A nanobody against a DsrE family protein

The starting design is a 118-residue nanobody that sets all three CDR loops against a mostly helical face of its target, a DsrE family protein from Gammaproteobacteria. All structures and binding effects described here are computed predictions, not laboratory measurements.

Target sequence: MQHFLKNRRRFITMLAGAGAAIGLGRASAQDDQSGGQDDLYFPGDEPAHRVIYQLNHGDLEYQTHVLNSMTAMIGKYGGNVKIAVACFASGIHLLAKEPMREVDPEIYARVEGFATNYDVEWIACGNTMDTVGYTADDMRDFARIEQVGAAALMEYQEDGYAYVSW

Starting nanobody: QVQLVESGGGLVQPGGSLRLSCAASGFTLSFYAINWYRQVPGQGLEWVTSITAIGRTNYADSVKGRFTVSRDNPKSTVSLQMNSLKPEDTGVYYCMALNFLYSPEYHWGQGTQVTVSS

Predicted starting complex, target first:
Amino acid sequence: MQHFLKNRRRFITMLAGAGAAIGLGRASAQDDQSGGQDDLYFPGDEPAHRVIYQLNHGDLEYQTHVLNSMTAMIGKYGGNVKIAVACFASGIHLLAKEPMREVDPEIYARVEGFATNYDVEWIACGNTMDTVGYTADDMRDFARIEQVGAAALMEYQEDGYAYVSW
Amino acid sequence: QVQLVESGGGLVQPGGSLRLSCAASGFTLSFYAINWYRQVPGQGLEWVTSITAIGRTNYADSVKGRFTVSRDNPKSTVSLQMNSLKPEDTGVYYCMALNFLYSPEYHWGQGTQVTVSS
């Protein structure tokens, strides 16, 4: 019993630390993408679609809706969509190693899984971190820090990311 | 019905090779990360290797260079090629599938025995 629990925690950590750069295979893109229009995505190609979400609330229902929208995008496009999420206000706690406010454990685990298993970019607003009292060392290893999160959100859109809000 | 089934285990001499297979049914394997664990007698469960949904691999130091994990999503299988086998590789090998798309979800196989012995 004890060994299984320890290994499951170590597994989650090791999965998050996986460093191999691997694209989706052509067969994988065609066979496993349910309902996808993007079955011809090849490994190494730039994604044809790019989306950025703002995540700025702490309540479970809101956070669940944002993450489920990301799940739907991955279901439709597979590897042919690049997803970023800019976190502000109460959303910042999802990106902290030790959240100063309560976060749902399943949401917290899904955030890491999105980063490590599906290449989602998680952006922490540095100004929000300063207001709450987080330093860079307090943030999860996959989180990218942008001092002005709103500027990052704007710059992603200027680079061709579509913006989706909840 | 969701299932993971391991196969390909057996008895092999030191220096030999085995290829384990993990076959999935009842779910779409392409959205899952796959891990191999082994239970070594007297030592508990040890992580061996992983392959993510996008195909990134990682290996425990004890198996790097000897083991190779791969996935064949059209066939709903993941394979573990084990070369240069040593007595310390003896154990029950389990595959585990997990995803994070809806809720963290885990599926375990029943295991396959690998014995490396003269």
């Amino acid at each position: 019993m004890q060994h299984f629990l320890k290994n499951r925690r170590r597994f989650i950590t090791m999965l998050a630390g996986a460093g191999a750069a691997i694209g989706l295979g052509r067969a994988s893109a065609q066979d496993d993408q349910s309902g996808g229009q993007d079955d011809l995505y090849f490994p190494g190609d730039e994604p044809a679609h790019r989306v950025i979400y703002q995540l700025n609330h702490g309540d479970l229902e809101y956070q669940t809706h944002v993450l489920n929208s990301m799940t739907a995008m991955i279901g439709k496009y597979g590897g042919n969509v690049k997803i970023a999420v800019a976190c502000f206000a109460s959303g910042i706690h999802l990106l902290a190693k030790e959240p100063m406010r309560e976060v749902d454990p399943e949401i917290y685990a899904r955030v890491e899984g999105f980063a490590t298993n599906y290449d989602v970019e998680w952006i922490a607003c540095g100004n929000t971190m300063d207001t709450v009292g987080y330093t860079a060392d307090d943030m999860r290893d996959f989180a990218r820090i942008e001092q002005v999160g709103a500027a990052a959100l704007m710059e992603y859109q200027e680079d061709g990311y579509a913006y989706v809000s909840w | 019905q969701v299932q993971l089934v391991e196969s390909g285990g057996g008895l092999v001499q030191p220096g030999g090779s085995l290829r384990l297979s993990c076959a999935a049914s009842g779910f779409t394997l392409s959205f899952y990360a796959i891990n191999w664990y082994r239970q070594v007698p007297g030592q508990g469960l040890e992580w061996v290797t992983s392959i993510t949904a996008i195909g990134r691999t990682n290996y425990a130091d004890s198996v790097k260079g000897r083991f190779t994990v791969s996935r064949d999503n059209p066939k709903s299988t993941v394979s573990l090629q084990m070369n240069s086998l040593k007595p310390e590789d003896t154990g029950v090998y389990y595959c585990m599938a997990l995803n994070f798309l809806y809720s963290p979800e885990y599926h375990w196989g029943q295991g396959t025995q690998v014995t490396v012995s003269s």

Numbering runs sequentially along each chain, without an antibody scheme. In CDR1, Phe31 rests on target Ile74 and Gly75. In CDR2, Thr52, Ala53 and Ile54 follow target Asn117, Tyr118 and Asp119, and Arg56 forms a salt bridge with that aspartate. In CDR3, Phe100 lies over target Ala109, Arg110 and Gly113, while Leu101 sits against target Thr71, Ile74 and Tyr118. Each trial makes swaps in the best nanobody so far, called the parent sequence.

1. Phe100Tyr + Ser103Arg alters the ring over target Gly113 and a serine hydrogen-bonded to target Glu106. Predicted binding is improved, and this becomes the parent sequence. Tyr100 keeps the old ring's contacts, Arg103 only grazes target Glu106 and Arg110, and a shift in pose costs binder Tyr102 a backbone hydrogen bond. A positive charge near the glutamate may be useful, but neither swap can be credited alone.

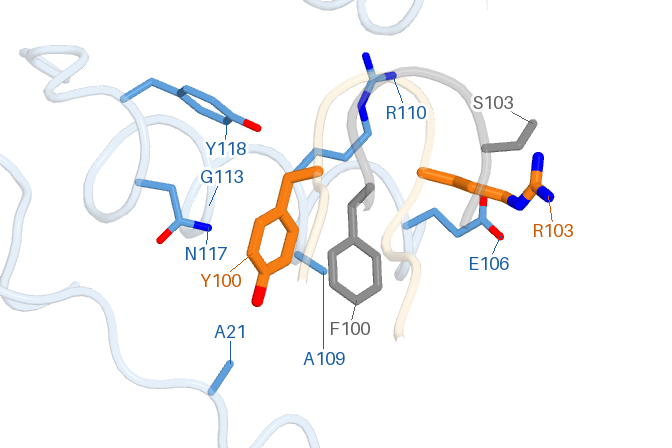
Phe100Tyr + Ser103Arg near target Glu106, Arg110 and Gly113, with old side chains gray, new ones orange and target residues blue. Here and below, any dashes link polar atoms that lie close in one sampled model; a bond that most other predictions lack is treated as absent in the text.

2. Arg56Pro + Asn99Trp replaces the salt-bridge partner of target Asp119 and an asparagine hydrogen-bonded to target Tyr118. The pair is predicted to weaken binding greatly. No reliable pose emerges. Proline removes the charge and restricts the backbone, while tryptophan puts bulk in a small polar residue's place, so either could be responsible.

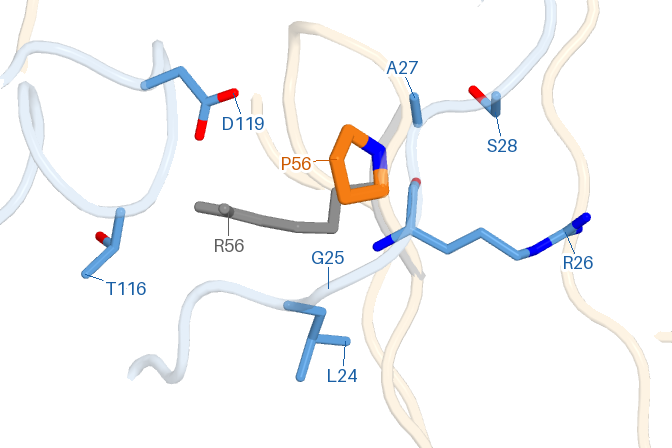
Arg56Pro, with target Thr116 and Asp119.

3. Leu101Ser + Arg103Asn changes the leucine against target Thr71, Ile74 and Tyr118, and the arginine skimming target Glu106 and Arg110. Predicted binding is sharply reduced, and the nanobody cannot be placed with confidence. Serine probably fails to cover the leucine's hydrophobic patch, although the lost charge may matter too.

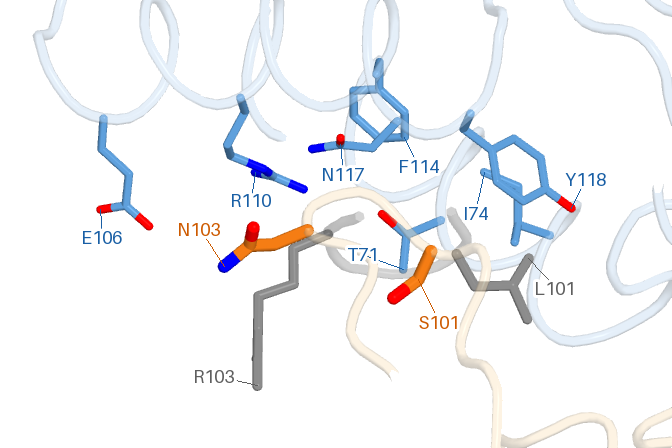
Leu101Ser + Arg103Asn, with target Thr71, Ile74, Glu106 and Tyr118.

4. Ser50Phe + Asn58Ser + Arg103Gln takes two CDR2 residues with no consistent target contact, plus the same lightly engaged arginine. This is expected to hurt binding badly. The pose becomes uncertain, and the old contacts do little to explain why. A bulky Phe50 might disturb the neighboring loops, or Arg103 might matter more than it appears to.

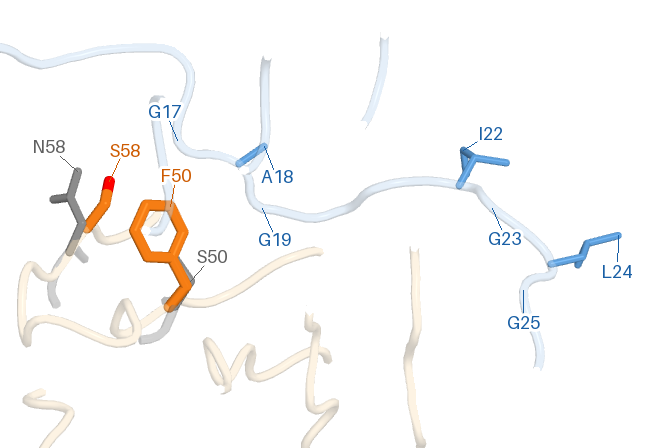
Ser50Phe + Asn58Ser, with target Ala18, Ile22 and Leu24.

5. Leu98Val + Tyr100Leu + Arg103Lys replaces a leucine touching target Ala21, the ring over target Gly113 and the arginine near target Glu106. Predicted binding falls steeply, with no dependable pose to inspect. Losing the flat ring is a plausible cause, but this trial cannot separate the three swaps.

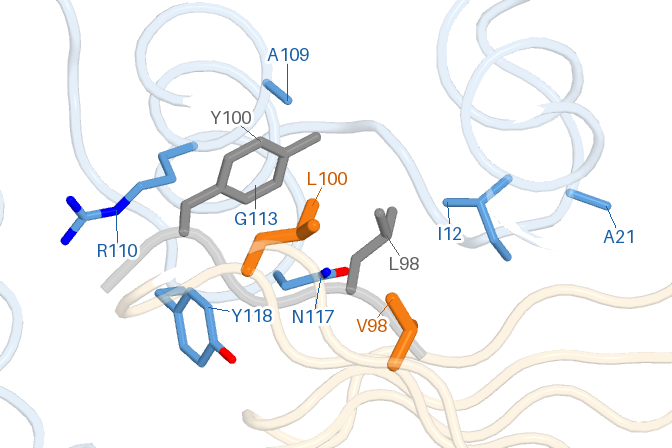
Leu98Val + Tyr100Leu, with target Ala21, Arg110 and Gly113.

6. Asn35Val + Ile54Leu changes a residue brushing target Ala21 and one lying against target Tyr118 and Asp119. Predicted binding is essentially unchanged, so the parent sequence stays. Both new residues keep those contacts in a shifted pose, suggesting that leucine offers much the same nonpolar surface as isoleucine.

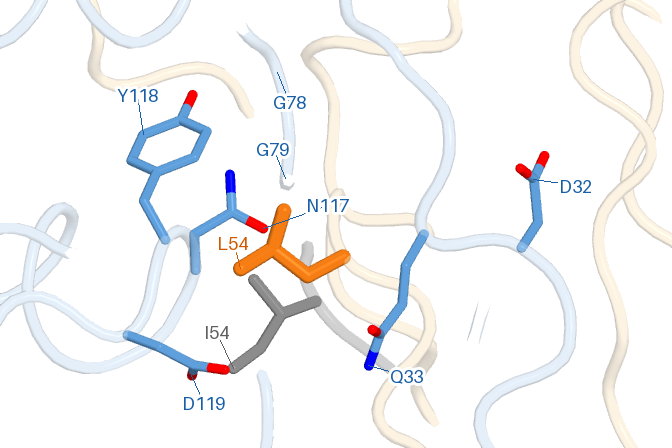
Ile54Leu, with target Gly79, Tyr118 and Asp119.

7. Ala33Gly + Thr52Ser + Pro104Val involves an alanine just reaching target Asn117, a threonine resting on it, and a proline against target Glu106. The combination is predicted to strengthen binding, and all three are carried forward. The nanobody adopts a different pose, with backbone hydrogen bonds from Gly33 to target Asn117 and from Val104 to target Glu106, while Ser52 keeps the threonine's contact. Replacing proline frees a backbone NH, and the smaller residues may allow a closer approach, though their separate shares are unknown.

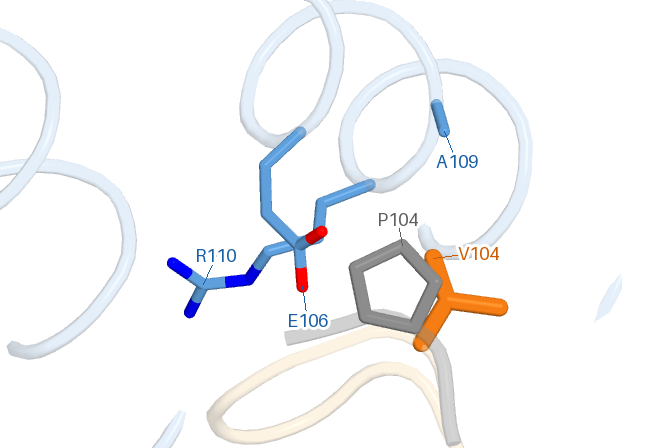
Pro104Val, with target Glu106, Ala109 and Arg110.

8. Ile54Met acts alone on the side chain against target Tyr118 and Asp119. It is expected to help binding and joins the parent sequence. Methionine keeps both contacts and adds target Gly79, and as the pose adjusts, binder Tyr100 meets target Phe114. The longer, flexible chain probably reaches a loop that isoleucine and leucine fall short of.

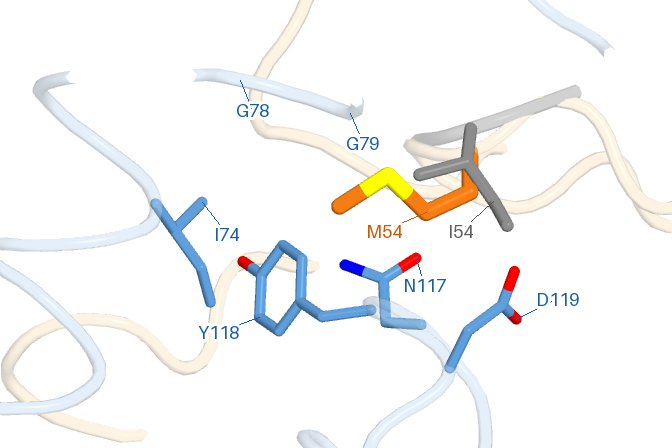
Ile54Met, with target Gly78, Gly79, Tyr118 and Asp119.

9. Ser30Arg + Tyr102Leu changes a serine with no stable partner and a tyrosine resting on target Thr71. Predicted binding stays about level, and neither swap is kept. Arg30 brushes several target residues, including Gly75 and Gly78, while Leu102 lightly meets target Thr71 and Arg110. Such glancing contacts probably count for little.

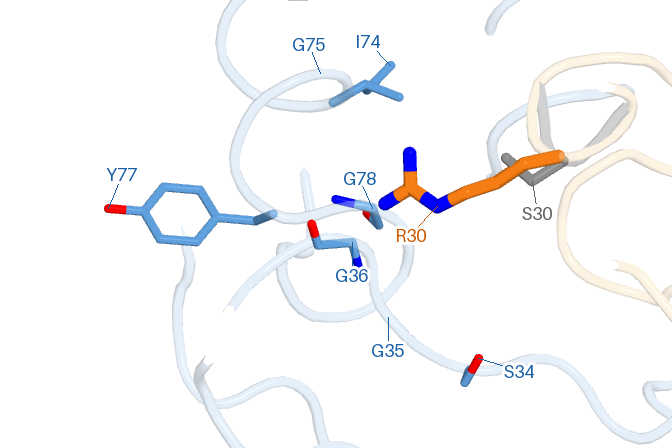
Ser30Arg, with target Ser34, Gly75, Tyr77 and Gly78.

10. Tyr100Gln + Tyr102Glu removes two rings, the first now spanning target Arg110, Gly113, Phe114, Asn117 and Tyr118, the second on target Thr71. Predicted binding is greatly reduced. Gln100 retains only the packing on target Gly113 and a backbone bond to target Tyr118. The Glu102 backbone bonds to target Arg110, but binder Val104 loses its bond to target Glu106. The shrunken footprint at position 100 is a likely cause.

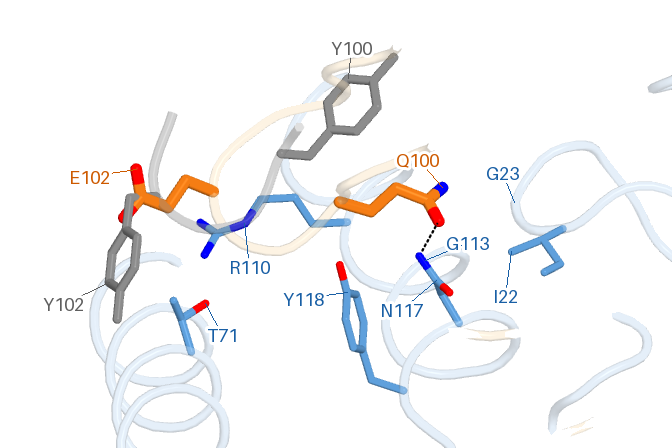
Tyr100Gln + Tyr102Glu, with target Thr71, Arg110, Gly113 and Tyr118.

11. Ser30Arg returns by itself, replacing the serine that has no lasting target contact. There is no appreciable change in predicted binding, and the parent sequence stands. The arginine merely skims target Gly75 and Gly78, as one might expect at the rim of an interface.

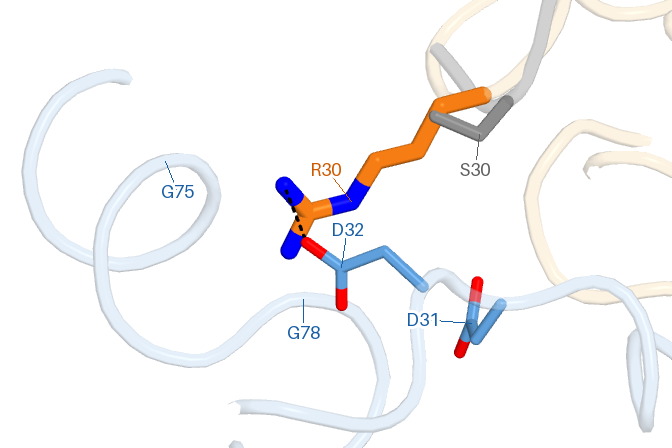
Ser30Arg, with target Asp31, Asp32, Gly75 and Gly78.

12. Ala53Thr + Tyr59Val + Tyr106Ile alters an alanine that nestles against target Asn117 and Tyr118, with backbone bonds to the former, and two tyrosines without steady contacts. The set is predicted to weaken binding. Thr53 still bonds to target Asn117 but no longer packs against it, and binder Met54 leaves target Tyr118. New contacts appear, including Ile106 on target Leu15 and a bond from binder Ser52 to target Asp119, yet they do not compensate. The branched threonine may nudge CDR2 out of place.

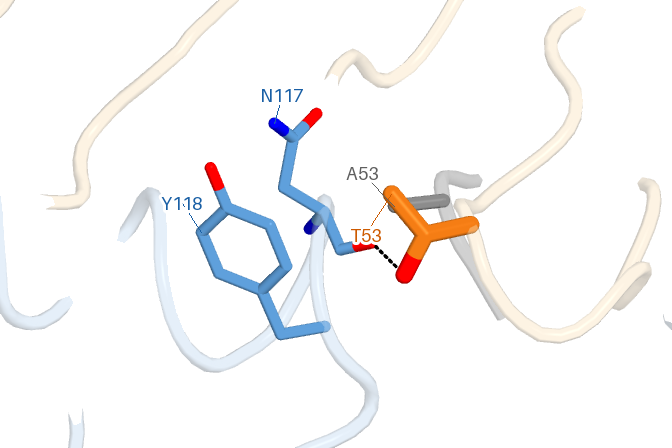
Ala53Thr, with target Asn117 and Tyr118.

13. Tyr100Asp isolates the ring lying along the target helix from Arg110 to Tyr118. It is expected to hurt binding severely. Aspartate keeps the backbone bonds to both those residues but packs only against target Gly113, and fresh contacts from binder Tyr102 do not rescue it. Since those bonds survive, the loss probably comes from the missing ring surface, perhaps with a cost for burying a charge.

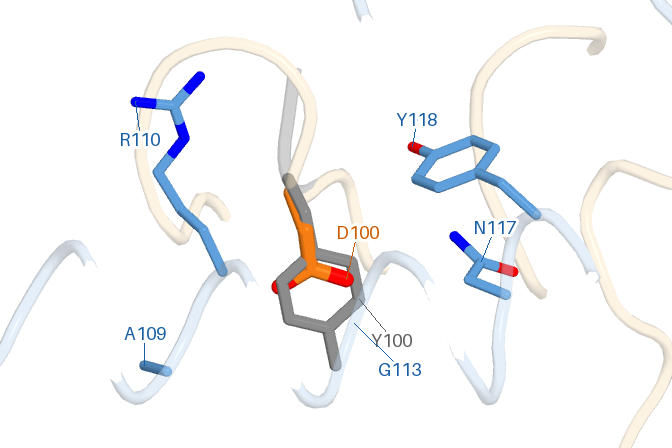
Tyr100Asp, with target Arg110, Gly113, Asn117 and Tyr118.

14. Asn58Leu + Tyr100Lys + Leu101Lys changes an asparagine with no regular partner, the same ring, and the leucine on target Thr71, Ile74 and Tyr118. Predicted binding is far weaker, and no trustworthy pose results. Two lysines probably suit this largely nonpolar surface poorly, especially beside the positive target Arg110.

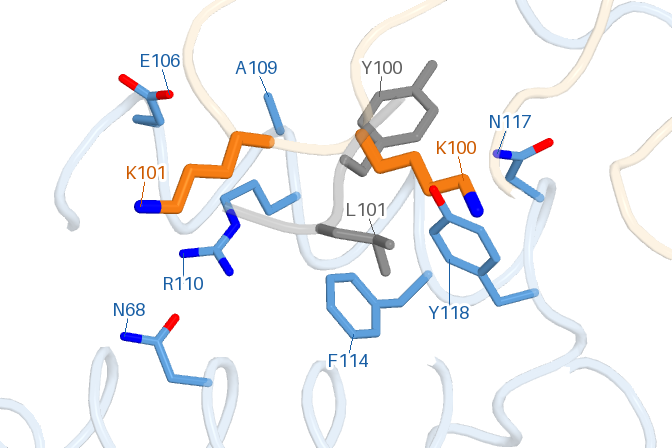
Tyr100Lys + Leu101Lys, with target Arg110, Phe114 and Tyr118.

15. Tyr102Leu, now alone, replaces the ring on target Thr71. Predicted binding is about unchanged, so tyrosine stays. Leucine makes only faint contact with target Thr71 and Arg110, which suggests that this ring contributes little.

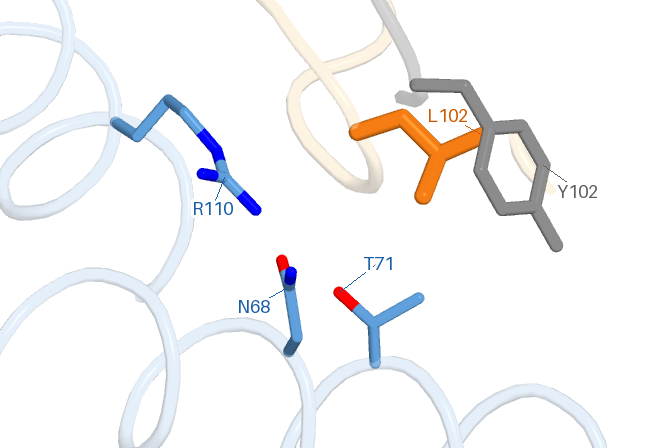
Tyr102Leu, with target Asn68, Thr71 and Arg110.

16. Tyr32Phe removes the hydroxyl from a residue that just reaches target Asn117. The swap is predicted to be neutral for binding and is not adopted. Phenylalanine makes the same marginal contact, so the hydroxyl seems dispensable.

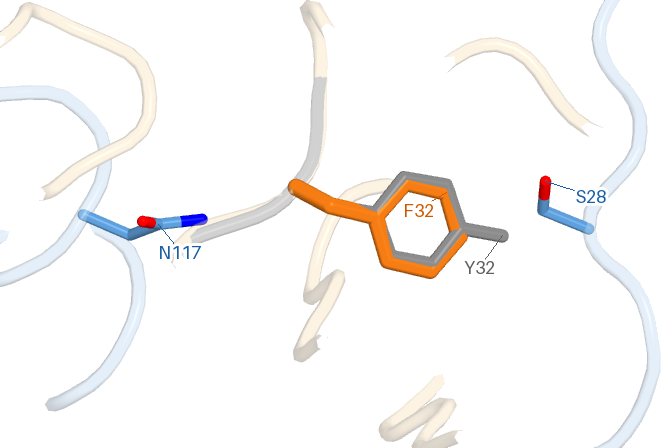
Tyr32Phe, with target Ser28 and Asn117.

17. Phe31Arg replaces the ring covering target Ile74 and Gly75. Predicted binding is reduced. Arginine keeps the position's backbone bond to target Tyr118 and adds a hydrogen bond to the backbone of target Gly75, but the ring's packing is gone and binder Tyr100 slips off target Phe114. The new polar contact apparently cannot repay the lost hydrophobic cover.

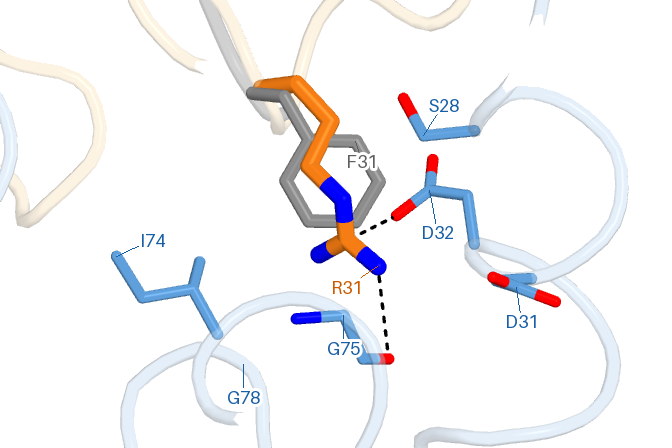
Phe31Arg, with target Ile74, Gly75 and Gly78.

18. Met54Asp + Met96Leu + Arg103Lys changes the methionine on target Gly79, Tyr118 and Asp119, another with no consistent contact, and the arginine grazing target Glu106 and Arg110. Together they are predicted to weaken binding greatly. Asp54 sits close to the like charge of target Asp119, Leu96 meets target Leu15, and Lys103 remains peripheral, while binder Tyr100 loses target Phe114. Repulsion between the aspartates is the likeliest explanation, though it is not tested alone.

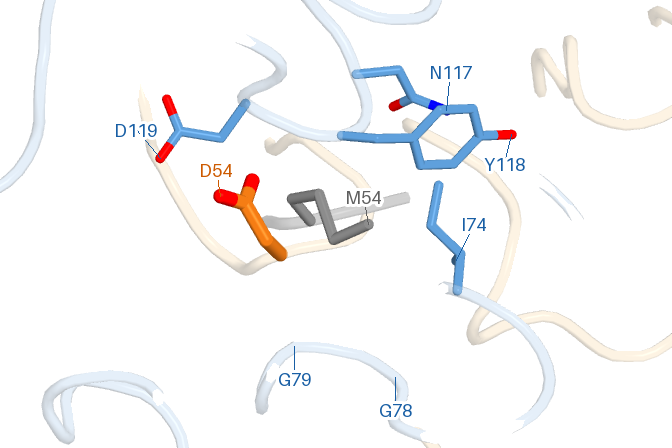
Met54Asp, with target Gly79, Tyr118 and Asp119.

The best design is the parent sequence from trial 8, carrying Ala33Gly + Thr52Ser + Ile54Met + Phe100Tyr + Ser103Arg + Pro104Val. Its predicted binding is much improved over the start, and its interface is modelled with confidence.

Final nanobody: QVQLVESGGGLVQPGGSLRLSCAASGFTLSFYGINWYRQVPGQGLEWVTSISAMGRTNYADSVKGRFTVSRDNPKSTVSLQMNSLKPEDTGVYYCMALNYLYRVEYHWGQGTQVTVSS

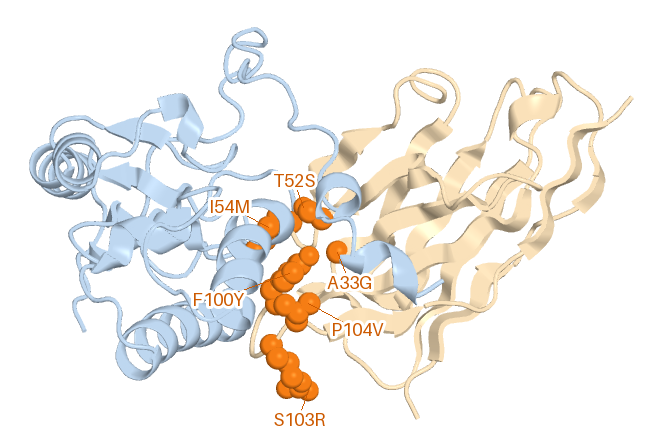
The final complex, with the target pale blue, the binder pale orange and side chains that differ from the start as orange spheres.

The predictions favor a binder that covers the target's helical face with nonpolar side chains. That means an aromatic ring at binder position 100 over target Gly113 and Phe114, phenylalanine at 31 on target Ile74 and Gly75, and probably leucine at 101 against target Ile74 and Tyr118. At binder position 54, methionine is preferred to isoleucine or leucine, and it is the only gain traced to a single swap.

Around this core, the favored design has small residues at binder positions 33, 52 and 53 beside target Asn117, and a free backbone NH at 104 for target Glu106. It also keeps binder Arg56 for target Asp119, Asn99 for target Tyr118, and Arg103 despite its light contacts, although the evidence for all of these comes from combined swaps. Binder positions 30, 32 and 102 tolerate the single swaps tried there. The predictions argue against polar or charged replacements at 31, 100 and 101, and against an acidic side chain next to target Asp119.